# Holding a Small, Greasy Loop: A Nanobody on DNA Endonuclease VII

## The site and the first interface

How does a binder grip a surface made largely of small, nonpolar loop residues, with exposed backbone and few charges? Greasy side chains can cover such a patch, but they must fit closely, and the polar backbone still wants hydrogen-bonding partners. That is the problem posed here by DNA endonuclease VII, a phage enzyme that cuts branched DNA. The sequence shown may be one domain of it.

Target: MLKPKRAQMLKEQGGVSPITGLEITDPVLDHCHTTGNIRAVLNRWENAVLGRLENWASRLGKGIDPIRFLRGVADYLEFHRTYPTGILHPTHRTESEKRELRNKRARESRRKANIEARRAAAKETE

The binder is a nanobody, a single antibody domain that reaches its target mainly through three loops, CDR1, CDR2 and CDR3.

Starting binder: DVQLVESGGGVVQPGGSLRLSCVASGYTGRFVYMGWYRQAPGKEREKVAHINFFGITSYADSAKGRFTISRDESKNTVYLQMNSLRPEDTAAYYCRAFDGARIRIYWGQGTLVTVSS

This is the structural model for those sequences.
């Protein structure tokens, strides 16, 4: 029963996800876990991500509508992508700064190793 | 109501180019993808190109390398740039859009492309 229903719905959707517009290559039949209502055919990975989002949203505080919260998150993230504050957190390092620090530490480690190797070599000639 | 209106069709010589446009009106939601199909006389309607909400494109083998789909989000418009046209490209070209919220596919009325040798 489910395989024929899934195939029918996939055809009605034109073979694509109603969430992403991506082609469906690994179809699953999505349903509301609260009501049991069948919603649409999704890619398996979309269904898994959706399930996680719904689970996390169920943990929101009393009186917080998950749909409105998600819209607020989308608006908030879009705003800060478009208009970054320019103020970096005091402990944040850029990828360039992280890479420079790693290189500096590596040079210091090699320098210490070279000093120890020369000390060891000097003792052996003694 | 949602209406898709195609334009840019016409008669062109082999090797020529055309740019098709599709404008959506009456739209109150978000299309998860828009695209182009075509139907030659006596043949079934076939996919030509799609572009989704993320800008990811998909082309039929017959269109790859010659046709380019693009989207103008500010105008709710999709374009199909068709280069190196061949007589085999002669068809009615239809715009298609998928409203993910309503789970509904919309079609335009079509624009005719004729490539005459």
């Amino acid at each position: 029963m489910l395989k024929p229903k899934r195939a029918q719905m996939l055809k009605e959707q034109g073979g694509v996800s109603p969430i992403t517009g991506l082609e469906i290559t690994d179809p699953v039949l999505d349903h509301c876990h609260t009501t049991g209502n069948i919603r649409a055919v999704l890619n398996r990975w979309e269904n898994a991500v959706l399930g996680r989002l719904e689970n996390w949203a169920s943990r929101l505080g009393k009186g917080i509508d998950p749909i409105r919260f998600l819209r607020g998150v989308a608006d908030y993230l879009e705003f800060h992508r478009t208009y970054p504050t320019g103020i970096l957190h005091p402990t944040h390092r850029t990828e360039s700064e992280k890479r420079e620090l790693r290189n500096k530490r590596a040079r210091e480690s090699r320098r210490k190793a070279n000093i120890e190797a020369r000390r060891a070599a000097a003792k052996e000639t003694e | 109501d949602v209406q898709l209106v195609e334009s840019g069709g016409g008669v062109v010589q082999p090797g020529g180019s055309l740019r098709l446009s599709c404008v959506a009106s009456g739209y109150t939601g978000r299309f998860v993808y828009m695209g182009w199909y075509r139907q030659a006389p006596g043949k079934e309607r076939e996919k030509v190109a799609h572009i989704n909400f993320f800008g990811i494109t998909s082309y039929a083998d017959s269109a790859k390398g010659r046709f380019t789909i693009s989207r103008d989000e500010s105008k709710n418009t999709v374009y199909l740039q068709m280069n190196s046209l061949r007589p085999e490209d002669t068809a009615a070209y239809y715009c298609r859009a998928f409203d993910g919220a309503r789970i509904r596919i919309y079609w335009g009325q079509g624009t005719l492309v004729t490539v005459s040798s």

Numbering simply counts along each chain, not by an antibody scheme. Structures and outcomes alike are computed, resting on a model's own judgment of the interface; nothing here is measured.

The target site runs from E12 and Q13 at a helix end, through the loop G14 to T20, to the strand residues G21, L22 and E23, with A40 nearby. In the starting model, binder F98 covers target Q13, V16 and P18, while I103 also rests on P18. From CDR1, V32 meets P18 and G21, and Y33 meets V16. From CDR2, N52 lies against G21 and F54 against T20. Framework K47 forms a salt bridge with target E23. This design is the first running best.

## CDR3 over Q13, V16 and P18

Change: G100H, in CDR3. Effect on the binder's predicted hold on the target: looser. In the running best, G100 only grazes target P18. With histidine there, the model no longer places the binder definitely on the site, so no new contact can be read. Glycine has no side chain, and a plausible inference is that a bulky ring crowds this close approach. The starting design stays the running best.

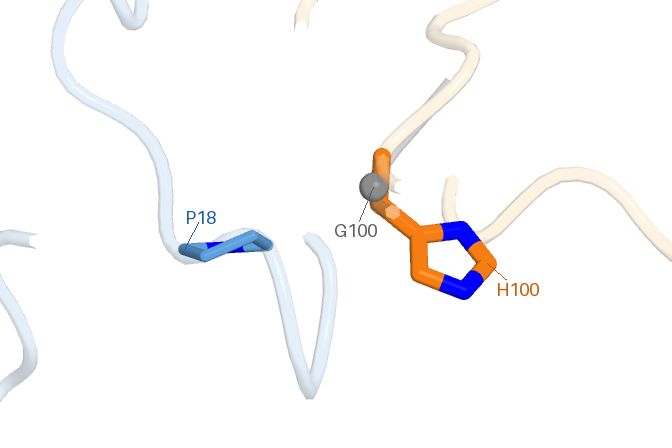
Close-up of G100H near target P18, with the old side chain in gray, the new one in orange and the target's residues in blue. The close-ups each come from a single predicted structure, whose polar contacts are dashed; the text goes by what most predictions agree on, which may be fewer bonds.

Predicted binding affinity following F98P turns out lower. F98 is the broad aromatic contact over target Q13, V16 and P18, and in the mutant that contact cannot be located with any confidence. Proline is smaller and stiffens the backbone, which may deprive the loop of both coverage and shape. The running best is unchanged.

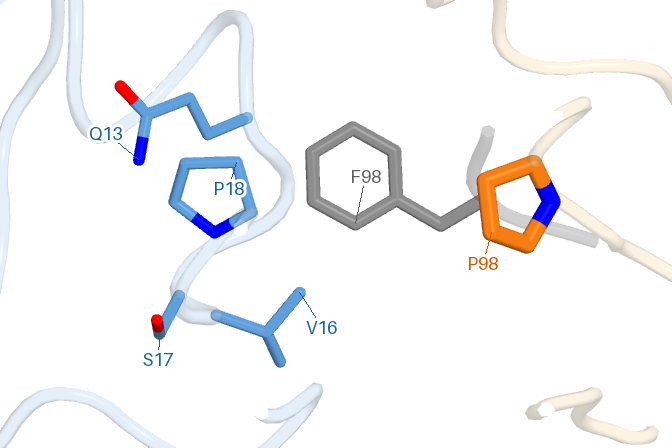
Close-up of F98P, laid onto the earlier design's pose, with target Q13, V16, S17 and P18.

## CDR1, CDR2 and CDR3 around the loop

The V32L/Y33F/I105L mutant is predicted to bind the target less tightly than the running best. The three changes touch two loops: V32 sits on target P18 and G21, Y33 on V16, and I105 lightly against E12, Q13 and G14. None of these contacts survives in a dependable form. The substitutions look mild, since each keeps a largely nonpolar side chain, and the contacts do not show which one does the harm. The starting design is still carried forward.

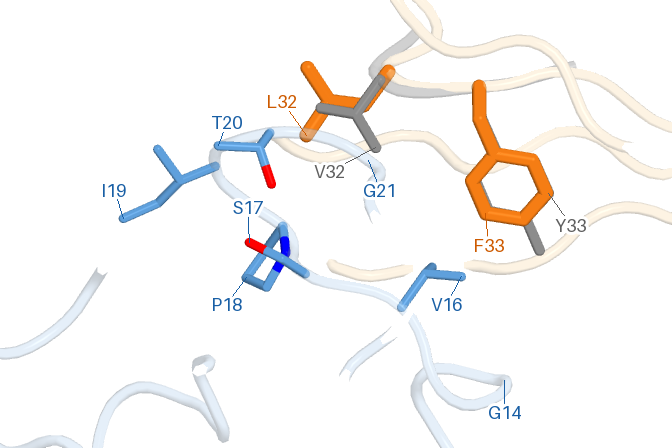
Close-up of V32L and Y33F, with target G14, V16, S17, P18, I19, T20 and G21.

Against the running best, the N52S/F98H/I105T mutant loses on predicted affinity. N52 rests on target G21, F98 covers Q13, V16 and P18, and I105 lightly touches E12, Q13 and G14; the mutant offers no reliable replacement for any of them. Two of the changes put more polar side chains where greasy ones met the target, which may weaken the nonpolar contact, though the three effects cannot be separated. The running best stays as it was.

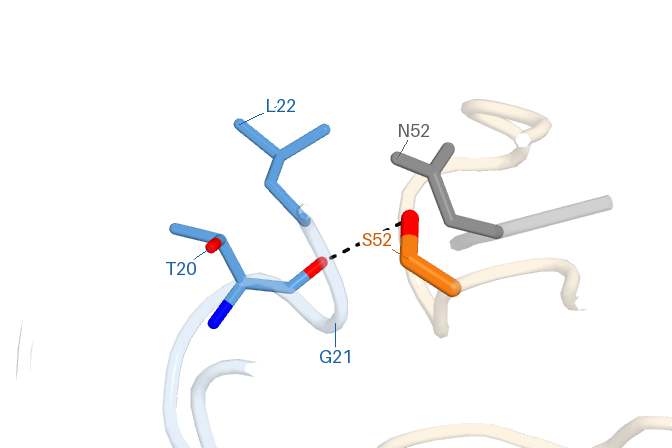
Close-up of N52S, with target T20, G21 and L22.

## CDR3 from G14 to A40

With I105L applied alone, binding to the target is presumably maintained. The leucine settles more firmly on target Q13 and G14 than the isoleucine does, and the side chain of binder R96 gains a hydrogen bond to the backbone of G14. Yet the prediction barely moves, and the contacts do not explain why these gains count for so little. The change is not carried forward.

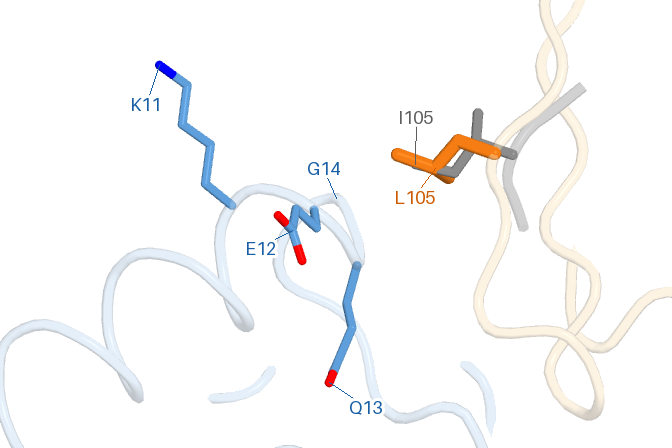
Close-up of I105L, with target K11, E12, Q13 and G14.

Change: F98L/I103V/I105L. Effect on the binder's predicted hold on the target: tighter. L98 keeps the phenylalanine's contacts with target Q13, V16 and P18 using a smaller, non-aromatic side chain. V103 holds P18 and adds Q13 and A40. L105 still touches E12, Q13 and G14 only lightly, while R96 again bonds to the backbone of G14. Smaller side chains at 98 and 103 may let CDR3 fit more closely. Since I105L alone changes little, the gain needs at least one of the other two changes, but this mutant cannot say which. All three enter the new running best.

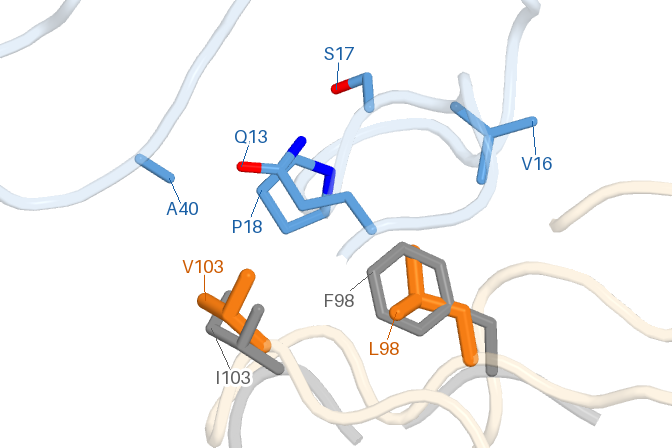
Close-up of F98L and I103V, with target Q13, V16, S17, P18 and A40.

Predicted binding affinity following L98F turns out lower. This change puts back the original phenylalanine while keeping V103 and L105. F98 touches the same target residues as L98, and L105 even gains a firmer contact with Q13, but the R96 bond to G14 disappears. The bulkier aromatic ring may disturb its surroundings in this version of the loop. L98 stays in the running best.

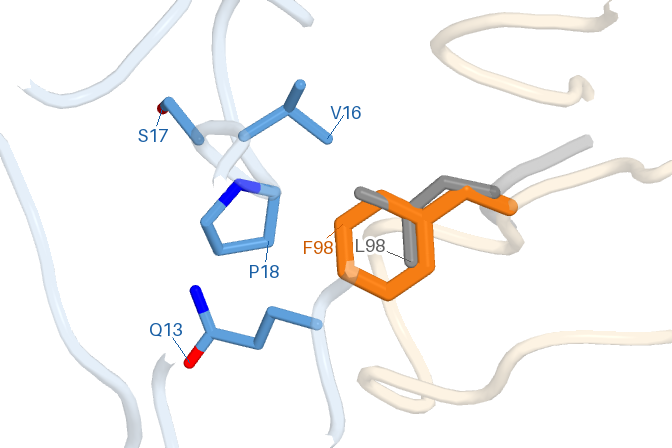
Close-up of L98F, with target Q13, V16, S17 and P18.

## CDR2 at I19 and T20, and position 103

The R30E/F53N/V103I mutant should bind the target about as well as the running best, by the model's estimate. R30 has no lasting target contact before or after the change to glutamate. F53 merely brushes target T20, and N53 loses even that. I103 keeps Q13 and P18 but gives up A40. Elsewhere, V32 reaches T20, the N52 side chain bonds to the T20 backbone, and I56 meets L22, while L98 leaves P18. Gains and losses may offset one another. None of the changes is kept.

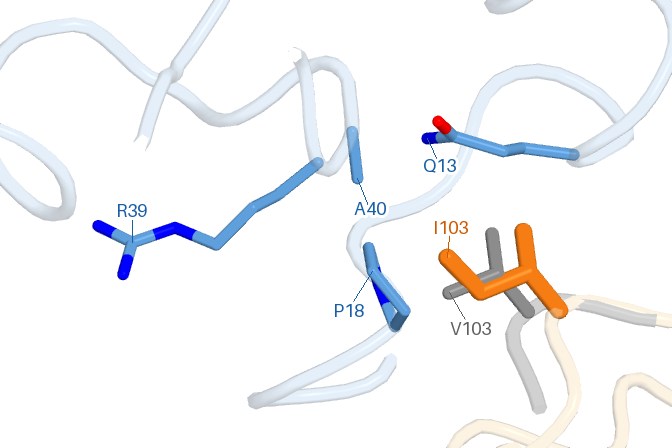
Close-up of V103I, with target Q13, P18, R39 and A40.

Against the running best, the V103L mutant loses on predicted affinity. L103 reaches the same three target residues as V103: Q13, P18 and A40. The contact list therefore does not explain the drop. One possibility is side-chain shape: valine and isoleucine branch right beside the backbone, whereas leucine branches farther out. V103 remains.

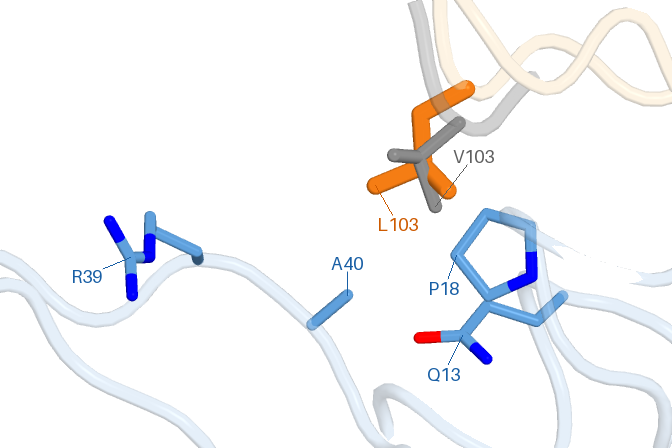
Close-up of V103L, with target Q13, P18, R39 and A40.

With F53K applied, binding to the target is presumably enhanced. In place of phenylalanine's faint touch on T20, the lysine side chain forms a hydrogen bond to the backbone of target I19. The V32, N52 and I56 contacts described for R30E/F53N/V103I appear here too, as does the loss of L98 from P18. Because that earlier mutant shows no gain, the new lysine bond is a reasonable candidate for the difference. K53 joins the running best.

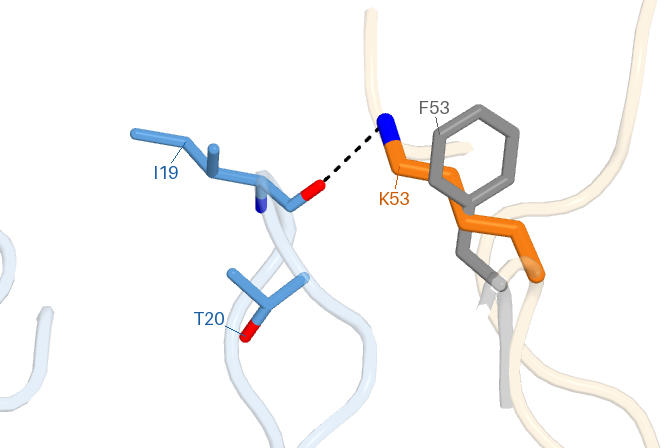
Close-up of F53K, with target I19 and T20.

## CDR3 beside G14 and A40

Change: L105I. Effect on the binder's predicted hold on the target: much looser. L105 rests on target G14, and after the change no trustworthy placement remains. The two side chains are equally greasy and differ only in branching, so fit is the likelier issue. Still, the starting design accommodates I105, so the preference for leucine seems to depend on the rest of the interface. L105 stays.

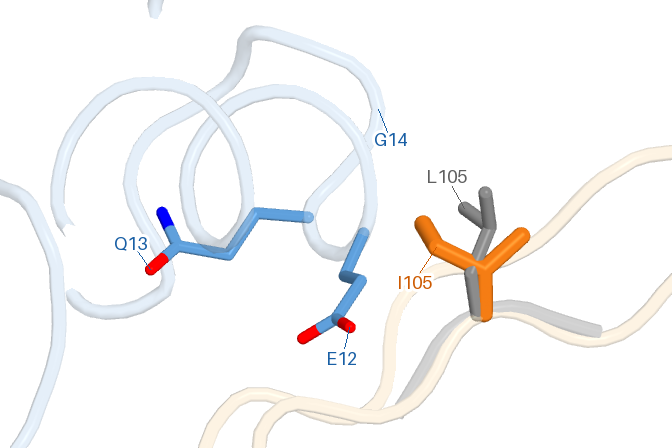
Close-up of L105I, with target E12, Q13 and G14.

Predicted binding affinity following V103G turns out far lower. V103 contacts target Q13, P18 and A40; glycine has no side chain to reach any of them, and the model loses its definite pose. Missing nonpolar contact, perhaps with a more flexible loop, is a sensible reading. The running best keeps V103.

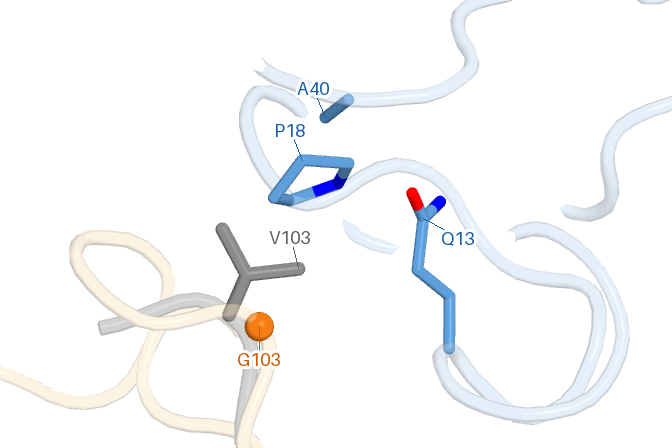
Close-up of V103G, with target Q13, P18 and A40.

## CDR1 and its neighbors, from V16 to E23

The Y33G/N52Y/G100I mutant is predicted to bind the target far less tightly than the running best. Y33 covers target V16, N52 bonds to the T20 backbone and lies on G21, and G100 skims P18. No settled pose replaces these contacts. The mutant removes one side chain and enlarges two others, so the fit may suffer in several places, with no way to apportion blame. Nothing is carried forward.

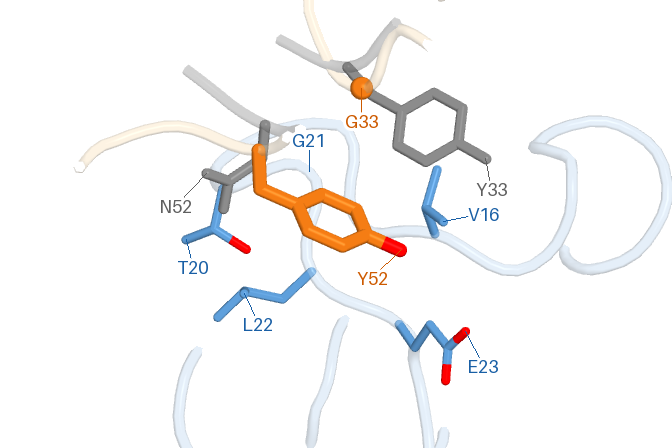
Close-up of N52Y and Y33G, laid onto the earlier design's pose, with target V16, T20, G21, L22 and E23.

Against the running best, the Y33N mutant wins on predicted affinity. N33 still rests on target V16, but also meets G21 and forms a side-chain hydrogen bond to its backbone. Binder H50 and S58 now both hydrogen-bond to target E23, while V32 loses T20. A compact, polar side chain appears to suit this spot beside exposed backbone. N33 enters the running best.

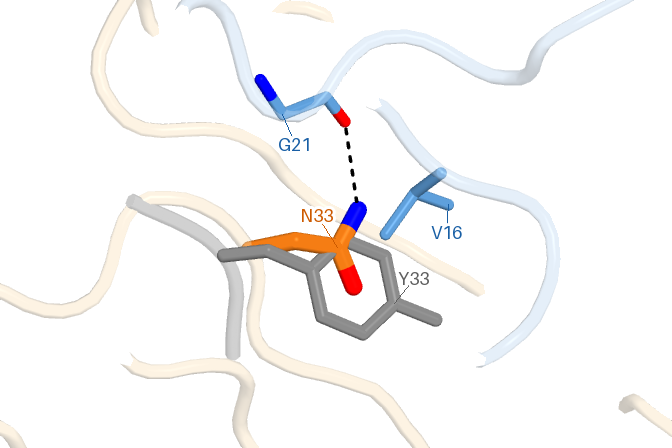
Close-up of Y33N, with target V16 and G21.

With N33S/F54W/G100K applied, binding to the target is presumably reduced, and by a large margin. S33 only skims V16 and G21, without asparagine's bond to the G21 backbone. W54 stays on T20, and K100 touches P18 as lightly as glycine does. V32 regains T20 and S58 rests on E23, but L98 loses V16. Serine's shorter reach may contribute, though the other two changes could matter as much. The running best is untouched.

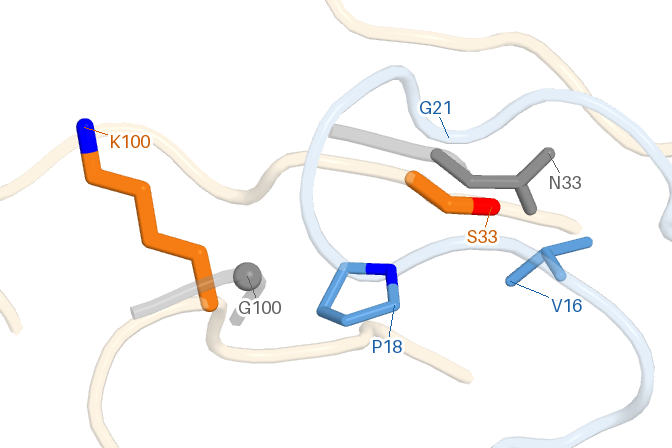
Close-up of N33S and G100K, with target V16, P18 and G21.

Change: G100F. Effect on the binder's predicted hold on the target: much looser. The phenylalanine does gain a fuller contact with target P18, but V103 loses A40. The added bulk may push the neighboring loop out of its better fit, so one new greasy contact need not pay for itself. G100 is retained.

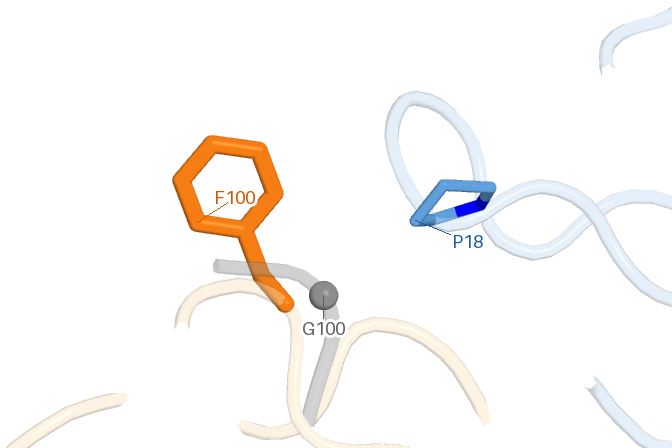
Close-up of G100F, with target P18.

## The whole interface and its lessons

The overall best is the Y33N mutant, which also carries F53K, F98L, I103V and I105L. It is predicted to bind far better than the starting design, though the model is only moderately confident in its interface.

Final binder: DVQLVESGGGVVQPGGSLRLSCVASGYTGRFVNMGWYRQAPGKEREKVAHINKFGITSYADSAKGRFTISRDESKNTVYLQMNSLRPEDTAAYYCRALDGARVRLYWGQGTLVTVSS

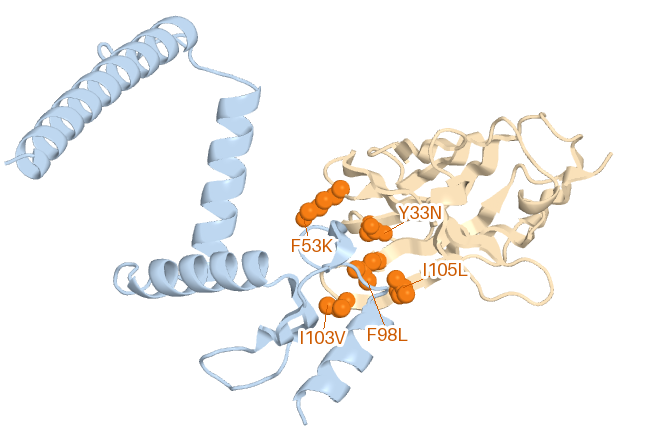
The whole final complex, with the target in pale blue, the binder in pale orange and the side chains that differ from the start as orange spheres.

What does this target want from a binder? The predictions favor a closely fitted greasy CDR3. At 98, leucine suits Q13 and V16 better than phenylalanine once V103 and L105 are present. At 103, valine is favored for Q13, P18 and A40; isoleucine appears tolerable in combination, while leucine and especially glycine are best avoided. At 105, leucine against Q13 and G14 matters in the improved interface, though not clearly in the original. Position 100 should stay glycine: histidine and phenylalanine each hurt alone, and isoleucine and lysine appear only in losing combinations.

Around that core, the predictions favor side chains that bond to exposed backbone: N33 to G21 and K53 to I19. N52 to T20 and R96 to G14 fit the same pattern, but neither is isolated by a change of its own. Target E23 offers a negative charge, met by K47, H50 and S58; those three positions are never varied, so their importance remains an inference. The broader lesson is to match shape and backbone polarity together, rather than simply add bulk.